Q: The target is the KH-like domain of the GTPase Der from Thermodesulfovibrio yellowstonii: KRVSTSELNRLFSEKLKDVIMSSHGKELKFYYITQVNVAPPTFVVFVNDQSAVKQHHIKFIEKLLRETFHFKFSPINIKIKQRK

The starting antibody Fv, with VH and VL each numbered sequentially, is: VH: QVQLVQSGAEVKKPGASVKVSCKASGYTFTIYDIHWVRQAPGQGLEWMGTIDPEDGETNYAQKFQGRVSMTRDTSTSTVYMELSSLRYEDTAVYYCARLGINTITIDPFGKYSIDDYWGQGTLVTVSS VL: QSVLTQPASVSGSPGQSITISCTGTSSNNLGDYDVSWYQQHPGKAPKLMIYEDSSRPSGVSSRFSGSKSGNTASLTISGLQAEDEADYYCFSLFSPSNYVFGGGTKLTVL

Computed backbone of the complex, before any changes:
């Protein structure tokens, strides 16, 4: 029910490295992810441009987390924060 | 059920400060940002800033930078907005709000909806 | 003066459709950003009606629809009813310190 920051970022780097993400002609970069709460599981994803994040980016991250770390039966919270 | 309850109305003199509280209940306090929005009499809505209750990080509208301070107390699930150097044009109703656009909750079936929750508003009157 | 421009007022008769516009600027072009719409009745806190340009929260009537073309977002209310008489605000997030409401539009139902 708690996933370490190192595990999250190893998987995140592997899976997001192979996926081209763009929004409004800009490249959306995902810097890192950390889990800040366990009940409910809550993850903070740091990006270059918070305003460029769309629903399908959130759903992609949600699906990845559920499939990899087995969050099948609980809601997941995802918060996007802009670095700097 | 989610509820945001604000402190009562205040009357202040120009140059003073005001601190409005907003107590959250019905959800895990640290998960969602709290926004502050004000509305002068007969005027539109004006966004002032946000606080992230998890780590206390704040973002302020440029207009209020230097005059506004937002803080939180996780032990009482309460956020505070303090506005200093008050002027007559700061007379307004001040709202706290949990806007759903910042933290997305996705159910086990992959469905989500965005809902807002607003406090009842706090009238701050600045007069001599 | 908001960077998001709305007409000051619009009016319509019961049963009609009306549209409220929201136009950004060259530096805050709405084509690049999600737009939300809020309804506010007198003396009450605002209520979210549309998010992500065209999505409705649960419990919001399908009579409310949102769209966006270029730098202009639109809220359309079909089958106008007396209770739709309210102020309406567009809203967008441009950066972590720059969330903006439009100037607001008063809808009068005749």
């Amino acid at each position: 029910k708690r996933v370490s920051t190192s595990e999250l970022n190893r998987l995140f780097s592997e899976k997001l490295k192979d996926v081209i993400m763009s929004s409004h002609g800009k490249e959306l970069k995902f810097y890192y992810i950390t889990q800040v709460n366990v009940a409910p599981p809550t993850f903070v994803v740091f990006v270059n441009d918070q305003s460029a994040v769309k629903q399908h980016h959130i759903k992609f991250i949600e699906k990845l987390l559920r499939e990899t770390f087995h969050f099948k039966f609980s809601p997941i919270n995802i918060k996007i924060k802009q670095r700097k | 059920q989610v509820q945001l309850v604000q402190s009562g109305a205040e009357v202040k003199k120009p140059g003073a400060s005001v601190k409005v509280s907003c107590k959250a209940s019905g959800y895990t306090f640290t998960i969602y940002d709290i926004h502050w929005v004000r509305q002068a009499p007969g005027q539109g809505l004006e966004w002032m800033g946000t606080i992230d209750p998890e780590d206390g990080e704040t973002n302020y509208a440029q207009k209020f930078q230097g005059r506004v301070s937002m803080t939180r107390d996780t032990s009482t699930s309460t956020v505070y907005m303090e506005l200093s150097s008050l002027r007559y044009e700061d007379t307004a109703v001040y709202y706290c709000a949990r806007l759903g656009i910042n933290t997305i909750t996705i159910d086990p079936f992959g469905k989500y909806s965005i809902d807002d929750y607003w406090g009842q508003g706090t009238l701050v009157t600045v007069s001599s | 003066q908001s960077v998001l421009t709305q007409p000051a007022s619009v009016s319509g008769s019961p049963g009609q459709s009306i549209t409220i516009s929201c136009t950004g600027t060259s530096s805050n072009n709405l084509g690049d950003y999600d737009v939300s719409w809020y309804q506010q009745h007198p003396g009450k806190a605002p209520k979210l009606m549309i998010y992500e340009d065209s999505s409705r929260p649960s419990g919001v009537s399908s009579r409310f629809s949102g769209s966006k073309s270029g730098n202009t977002a639109s809220l359309t209310i079909s089958g106008l009813q007396a209770e739709d008489e309210a102020d309406y605000y567009c809203f967008s997030l441009f950066s972590p310190s720059n969330y903006v409401f439009g100037g607001g539009t008063k809808l009068t139902v005749l």

A: All the structures and binding effects discussed here are predicted by computation, and none is measured.

Q: Is VH P108→Q, in CDR-H3, a gain-of-affinity replacement?

A: No, it reduces predicted affinity. The proline rests against target F73 and S74, while glutamine keeps only the F73 contact. VH I31 also shifts from target N77 to N37. A compact, rigid ring probably suits this target loop better than a flexible polar chain. The starting design remains the parent, the best design so far, on which the next step builds.

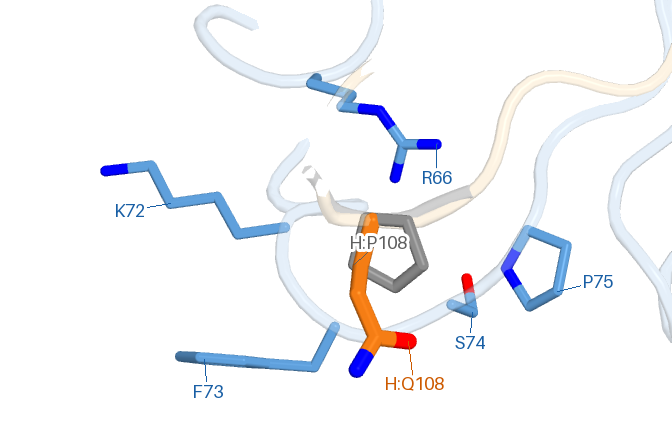
VH P108→Q, with the old side chain in gray, the new one in orange, and target residues including F73, S74 and P75 in blue. Here and below, any dashes link polar atoms that lie close in one sampled model; some don't hold up in repeat predictions, and the text doesn't count them.

Q: How would you classify the effect of VH N102→E on binding: increased, decreased or unchanged?

A: Decreased, in the prediction. Either residue at this CDR-H3 position only grazes target Q50, I78, K79 and I80. Elsewhere, VH I31 trades target P40 and N77 for N37, and new hydrogen bonds reach target Q55 and K59. These mixed changes don't clearly explain the decline.

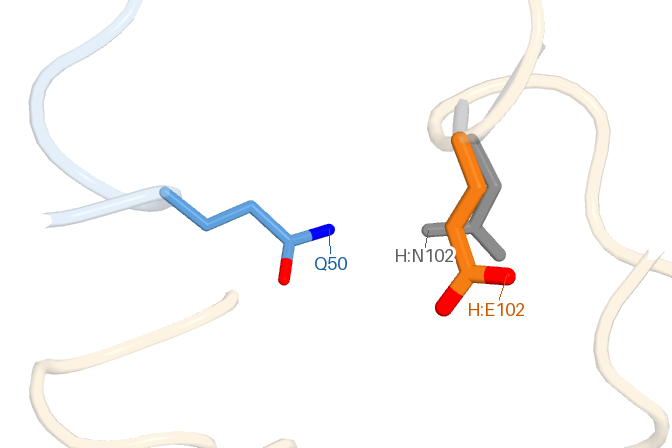
VH N102→E beside target Q50.

Q: Would VH Y32→S together with VH D52→Q leave the antibody binding any differently from the parent?

A: Yes, it is predicted to bind far more weakly. In the parent, VH D52 in CDR-H2 forms salt bridges with target K79 and K81, while VH Y32 in CDR-H1 just brushes target N77. The variant cannot be placed reliably on the target. Losing the charge pairing is a plausible cause, but this step cannot separate the replacements.

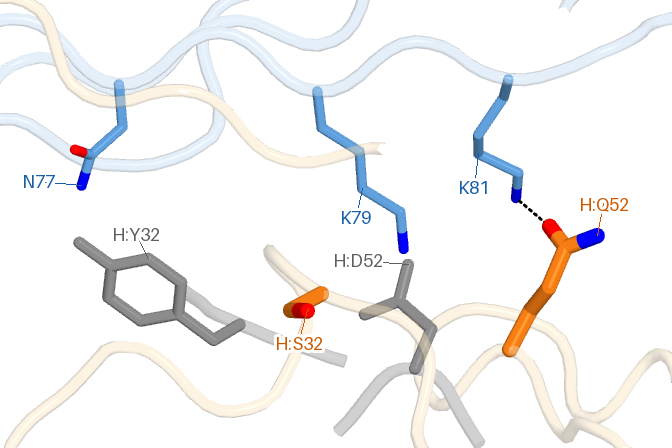
VH Y32→S and VH D52→Q with target N77, K79 and K81.

Q: Say whether combining VH Y32→L with VL D32→T raises binding.

A: It doesn't; it lowers predicted binding sharply. VL D32, in CDR-L1, lies against target H24 and hydrogen-bonds to it through its own backbone, whereas VH Y32 has little contact with the target. No dependable bound arrangement emerges for the variant, and either replacement, or both, could be responsible.

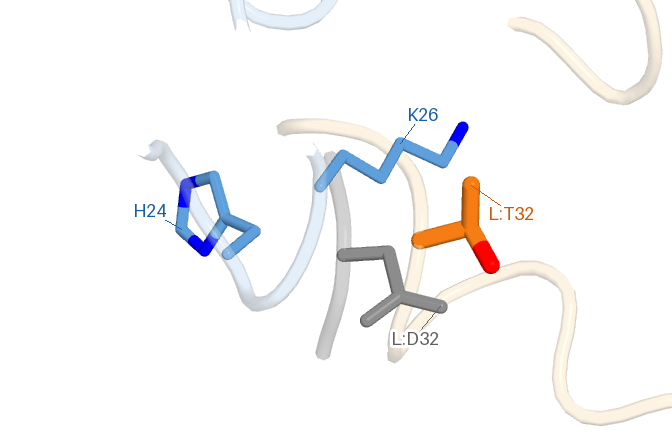
VL D32→T near target H24 and K26.

Q: Would the VH Y112→D variant be a stronger or a weaker candidate for binding?

A: Much weaker, it seems from the modelling. This CDR-H3 tyrosine hydrogen-bonds to target Q55 and lies against both Q55 and K59. With aspartate, the antibody's position on the target becomes uncertain. An acid near a lysine can look attractive, but this short side chain probably cannot replace the ring's reach and broad surface.

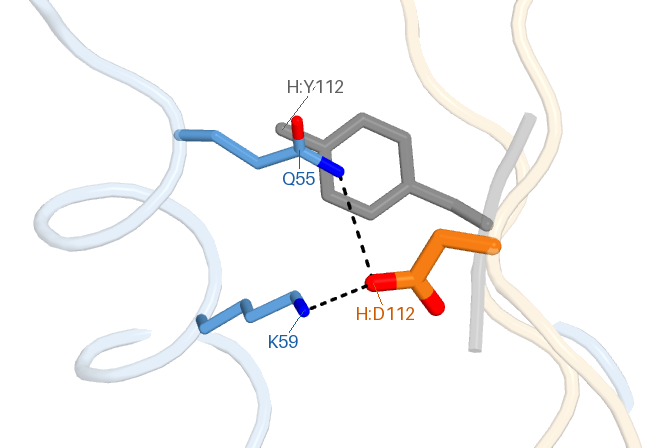
VH Y112→D with target Q55 and K59.

Q: Does VH P108→L raise, lower or preserve binding?

A: It lowers computed binding. Leucine still touches target F73 and S74, while VH I31 exchanges target P40 and N77 for N37, and hydrogen bonds appear to target Q55 and K59. Since polar glutamine and nonpolar leucine both fall short, proline's value may lie in how it constrains the CDR-H3 backbone.

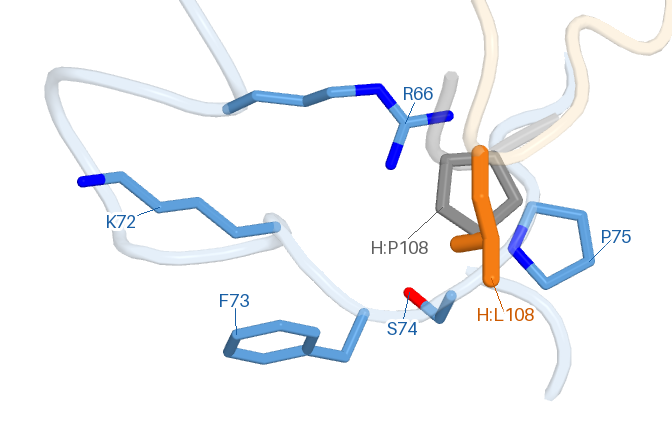
VH P108→L alongside target F73, S74 and P75.

Q: Does VH D52→A bring a gain in affinity?

A: No, it greatly reduces predicted affinity. Alanine removes the carboxylate that pairs with target K79 and K81, and no trustworthy model of the complex results. As the only replacement in this step, it points to VH D52 as an anchor that the nearby CDR-H2 acids apparently cannot cover for.

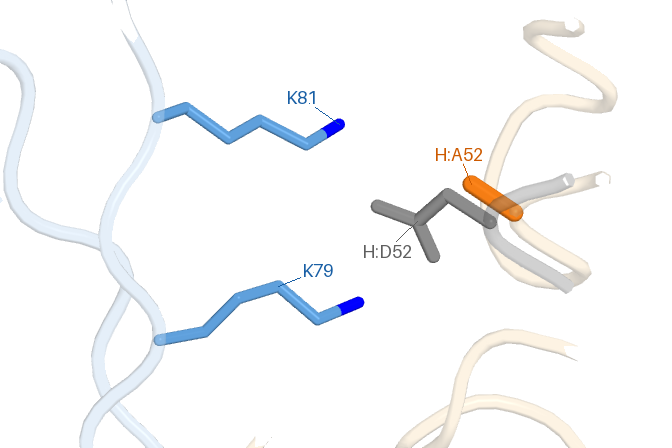
VH D52→A with target K79 and K81.

Q: Classify the effect of VL D32→V on binding as increased, decreased or unchanged.

A: About unchanged, by prediction. Valine gives up the packing and backbone hydrogen bond with target H24, and only skims H24, S51 and K54. That contact therefore seems dispensable, though with no gain the parent stays. This casts suspicion on VH Y32→L in the earlier pair, without proving it, because valine is not threonine.

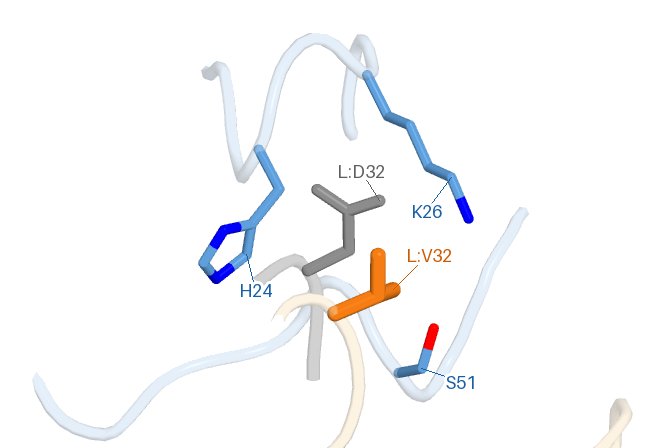
VL D32→V near target H24, K26 and S51.

Q: Would VH Y112→H make the antibody bind any differently from the parent?

A: Yes, more weakly in the model. Histidine stays against target Q55 but loses the hydrogen bond to it and the contact with K59, while VL E52 adds packing against target Q55. The penalty is milder than with aspartate, suggesting that a smaller ring does part of tyrosine's job.

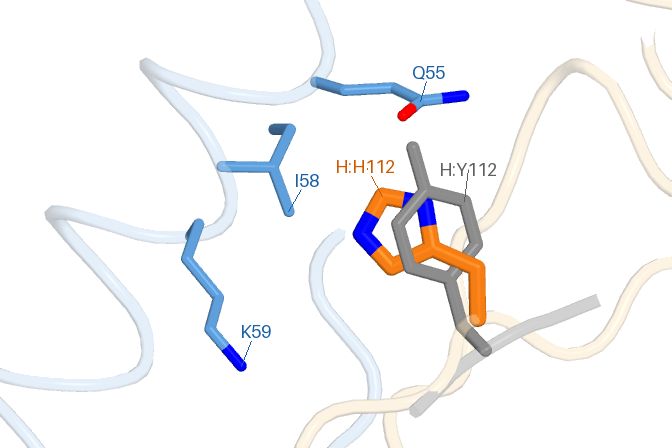
VH Y112→H with target Q55, I58 and K59.

Q: Say whether VH D52→Q alone raises binding.

A: It doesn't; it lowers predicted binding. Glutamine offers a hydrogen bond to target K81 in place of the salt bridges to K79 and K81. VH E54 takes up those lysines, and VH I31 loses target P40 and N77. Partial compensation may explain why glutamine costs less than alanine. The drop is also smaller than when VH Y32→S accompanies it, so that replacement appears to add harm.

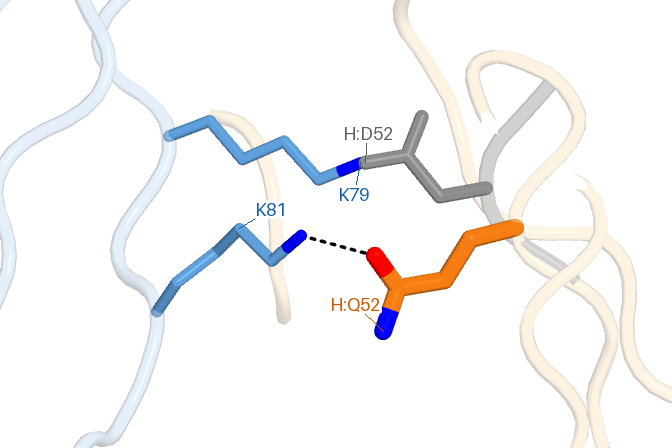
VH D52→Q beside target K79 and K81.

Q: Would VL G31→D make a stronger or a weaker candidate?

A: Stronger, the prediction suggests. Both glycine and aspartate at this CDR-L1 position make only glancing contact with target H24. Farther away, VH Y112 gains packing against target I58, and VH I31 moves from target N77 to N37. No direct contact explains the gain; an effect on loop shape or overall charge is possible. This variant becomes the parent.

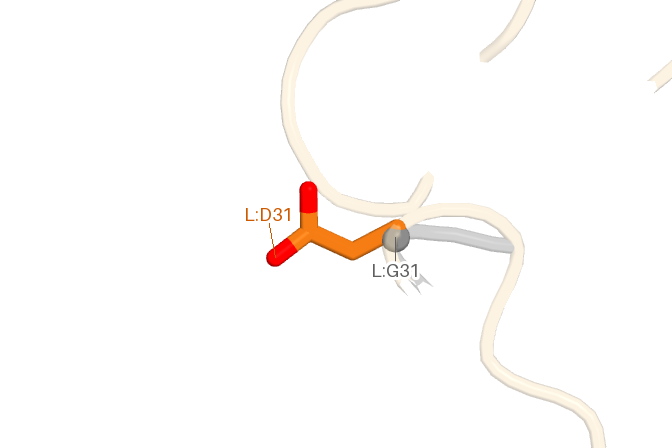
VL G31→D, with no target residue close enough to be drawn.

Q: Indicate whether VH T105→R raises, lowers or preserves binding.

A: It roughly preserves modelled binding. The CDR-H3 threonine hydrogen-bonds to target N77, whereas arginine leans on target P75. The new packing may offset the lost bond, and the parent keeps threonine.

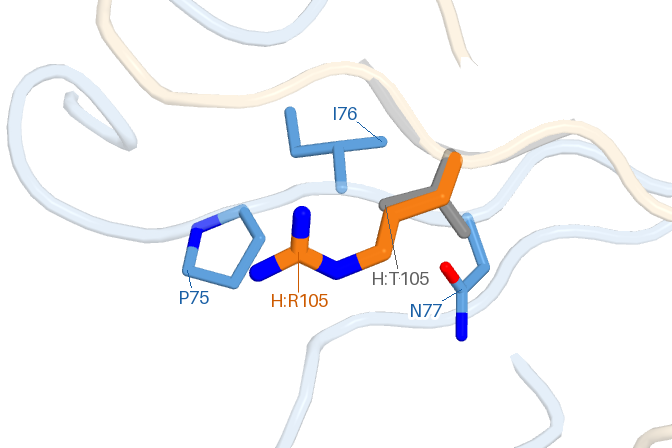
VH T105→R with target P75, I76 and N77.

Q: Is VL D34→Y a gain-of-affinity replacement?

A: Yes, predicted affinity improves. This CDR-L1 aspartate forms a salt bridge with target K54. Tyrosine instead packs against that lysine and hydrogen-bonds to the backbone of target Q55, while the backbone of VL D32 gains a bond to target K54. Exposed salt bridges often contribute little because water competes for the charges, so covering the lysine's hydrocarbon stem may be worth more. VL Y34 joins VL D31 in the parent.

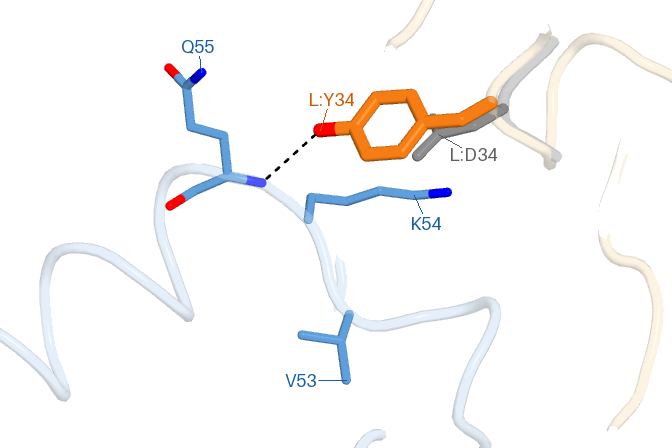
VL D34→Y with target V53, K54 and Q55.

Q: With VH N102→E and VH D107→H together, is binding increased, decreased or unchanged?

A: Greatly decreased, as computed. VH E102, like the asparagine, scarcely engages the target. Along the same loop, VH D107 hydrogen-bonds through its backbone to target R66; histidine loses that bond and contacts target P75 instead. VH N102→E alone costs less, so the histidine may add to the damage, although that comparison involves different parents.

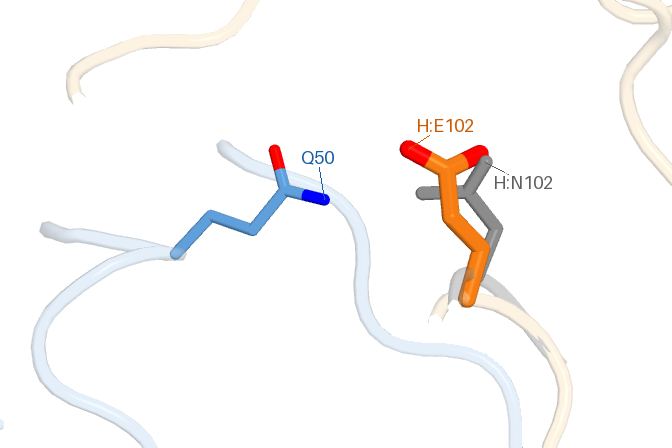
VH N102→E near target Q50.

Q: Would VH T105→R, now alongside VL Y34, change how the parent binds?

A: No, predicted binding is essentially the same. Again a hydrogen bond to target N77 gives way to packing against target P75. The trade looks even in both backgrounds, and threonine stays.

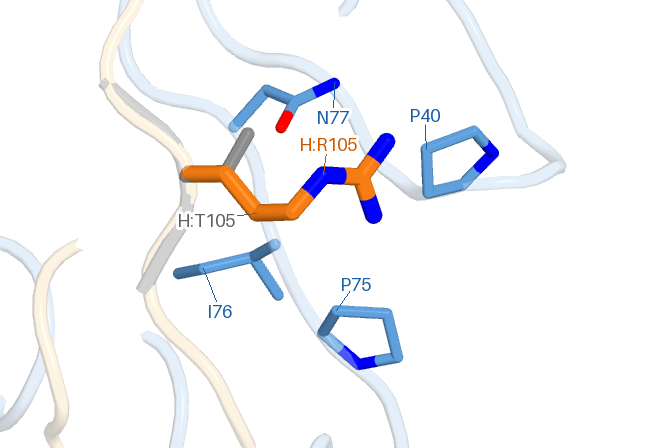
VH T105→R with target P40, P75, I76 and N77.

Q: Say whether VH I31→T plus VL Y99→Q raises binding.

A: It does, in the prediction. In CDR-H1, the parent's isoleucine touches target N37 and T42; threonine sits against N77 and makes a backbone hydrogen bond to target K79. In CDR-L3, the tyrosine hardly reaches target Q50, and glutamine has no lasting contact.

Elsewhere, the VH T30 backbone bonds to target K79, VH N102 bonds to the backbone of target I80, and VL L93 meets target S51, while VH Y112 lets go of target I58 and K59. The interface seems to resettle, and neither replacement can be credited alone. Both enter the parent.

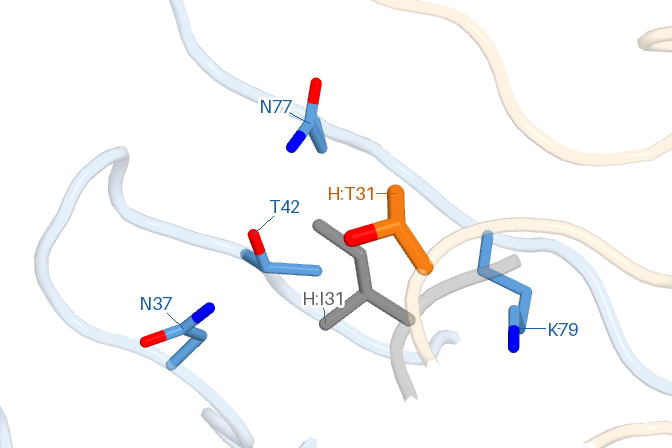
VH I31→T with target N37, T42, N77 and K79.

Q: Would the VH I104→V variant be a stronger or a weaker candidate?

A: Neither; it seems equivalent in the model. The shorter valine loses contact with target I58 but keeps the main-chain hydrogen bond with target I78. At this CDR-H3 position, backbone pairing probably matters more than the extra carbon. The parent retains isoleucine.

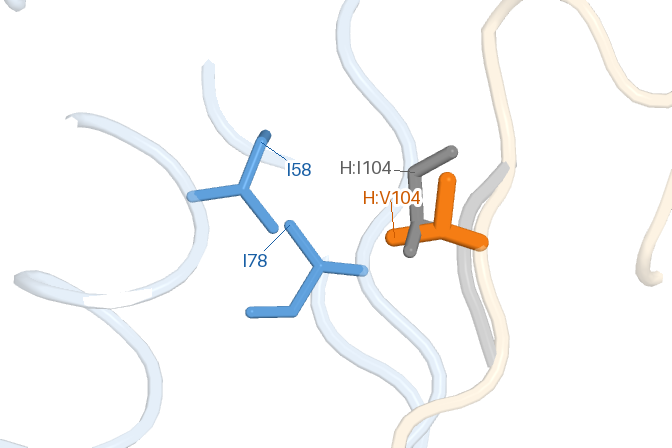
VH I104→V with target I58 and I78.

Q: Does VH Y112→G raise, lower or preserve binding?

A: It lowers predicted binding by a wide margin. Tyrosine in this parent rests only on target Q55, and glycine holds no stable contact. The backbone bonds from VH T30 and T31 to target K79 also disappear. The ring may help seat the antibody as a whole, and glycine's flexibility could loosen CDR-H3. Tyrosine stays.

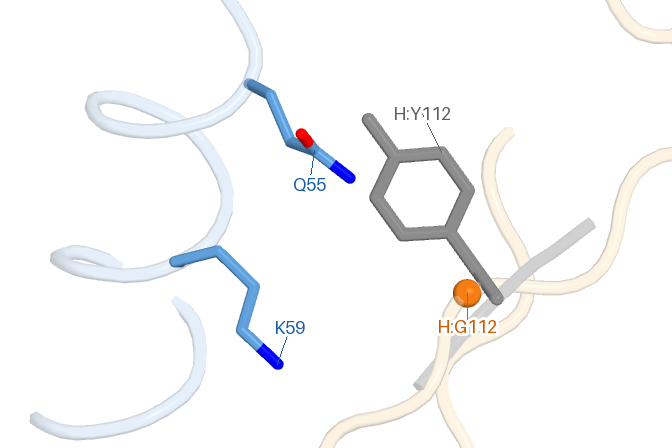
VH Y112→G with target Q55 and K59.

Q: Which design comes out best overall?

A: The one carrying VH I31→T, VL G31→D, VL D34→Y and VL Y99→Q. It is predicted to bind far better than the start, with a confidently modelled interface: VH: QVQLVQSGAEVKKPGASVKVSCKASGYTFTTYDIHWVRQAPGQGLEWMGTIDPEDGETNYAQKFQGRVSMTRDTSTSTVYMELSSLRYEDTAVYYCARLGINTITIDPFGKYSIDDYWGQGTLVTVSS VL: QSVLTQPASVSGSPGQSITISCTGTSSNNLDDYYVSWYQQHPGKAPKLMIYEDSSRPSGVSSRFSGSKSGNTASLTISGLQAEDEADYYCFSLFSPSNQVFGGGTKLTVL

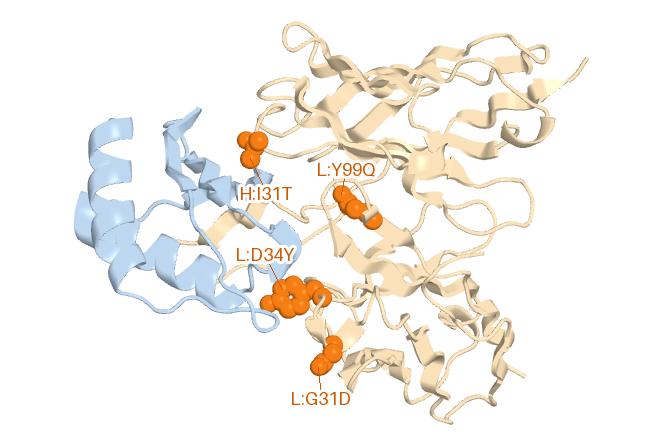
The whole final complex, with the target in pale blue, the antibody in pale orange, and side chains that differ from the start as orange spheres.

Q: What does this target want from a binder?

A: The predictions favor an acidic patch facing target K79 and K81, centred on aspartate at VH 52, with VH D55 and E57 also pairing with K81. They favor a CDR-H3 whose backbone pairs with the target's strand, VH N102, I104 and I106 meeting target I80, I78 and I76. That loop does best with proline at VH 108, against target F73 and S74, and tyrosine at VH 112, against target Q55.

At target K54, tyrosine at VL 34 is favored over a salt-bridging aspartate, so not every lysine calls for an acid. Aspartate at VL 31 helps for unclear reasons, and VH T31 with VL Q99 helps as a pair. Valine at VH 104 or VL 32 and arginine at VH 105 are tolerated.

The predictions argue against neutralizing VH D52, shrinking VH Y112, replacing VH P108 or putting glutamate at VH 102. Changes to VH Y32 and D107 also look risky, though that evidence comes only from paired replacements.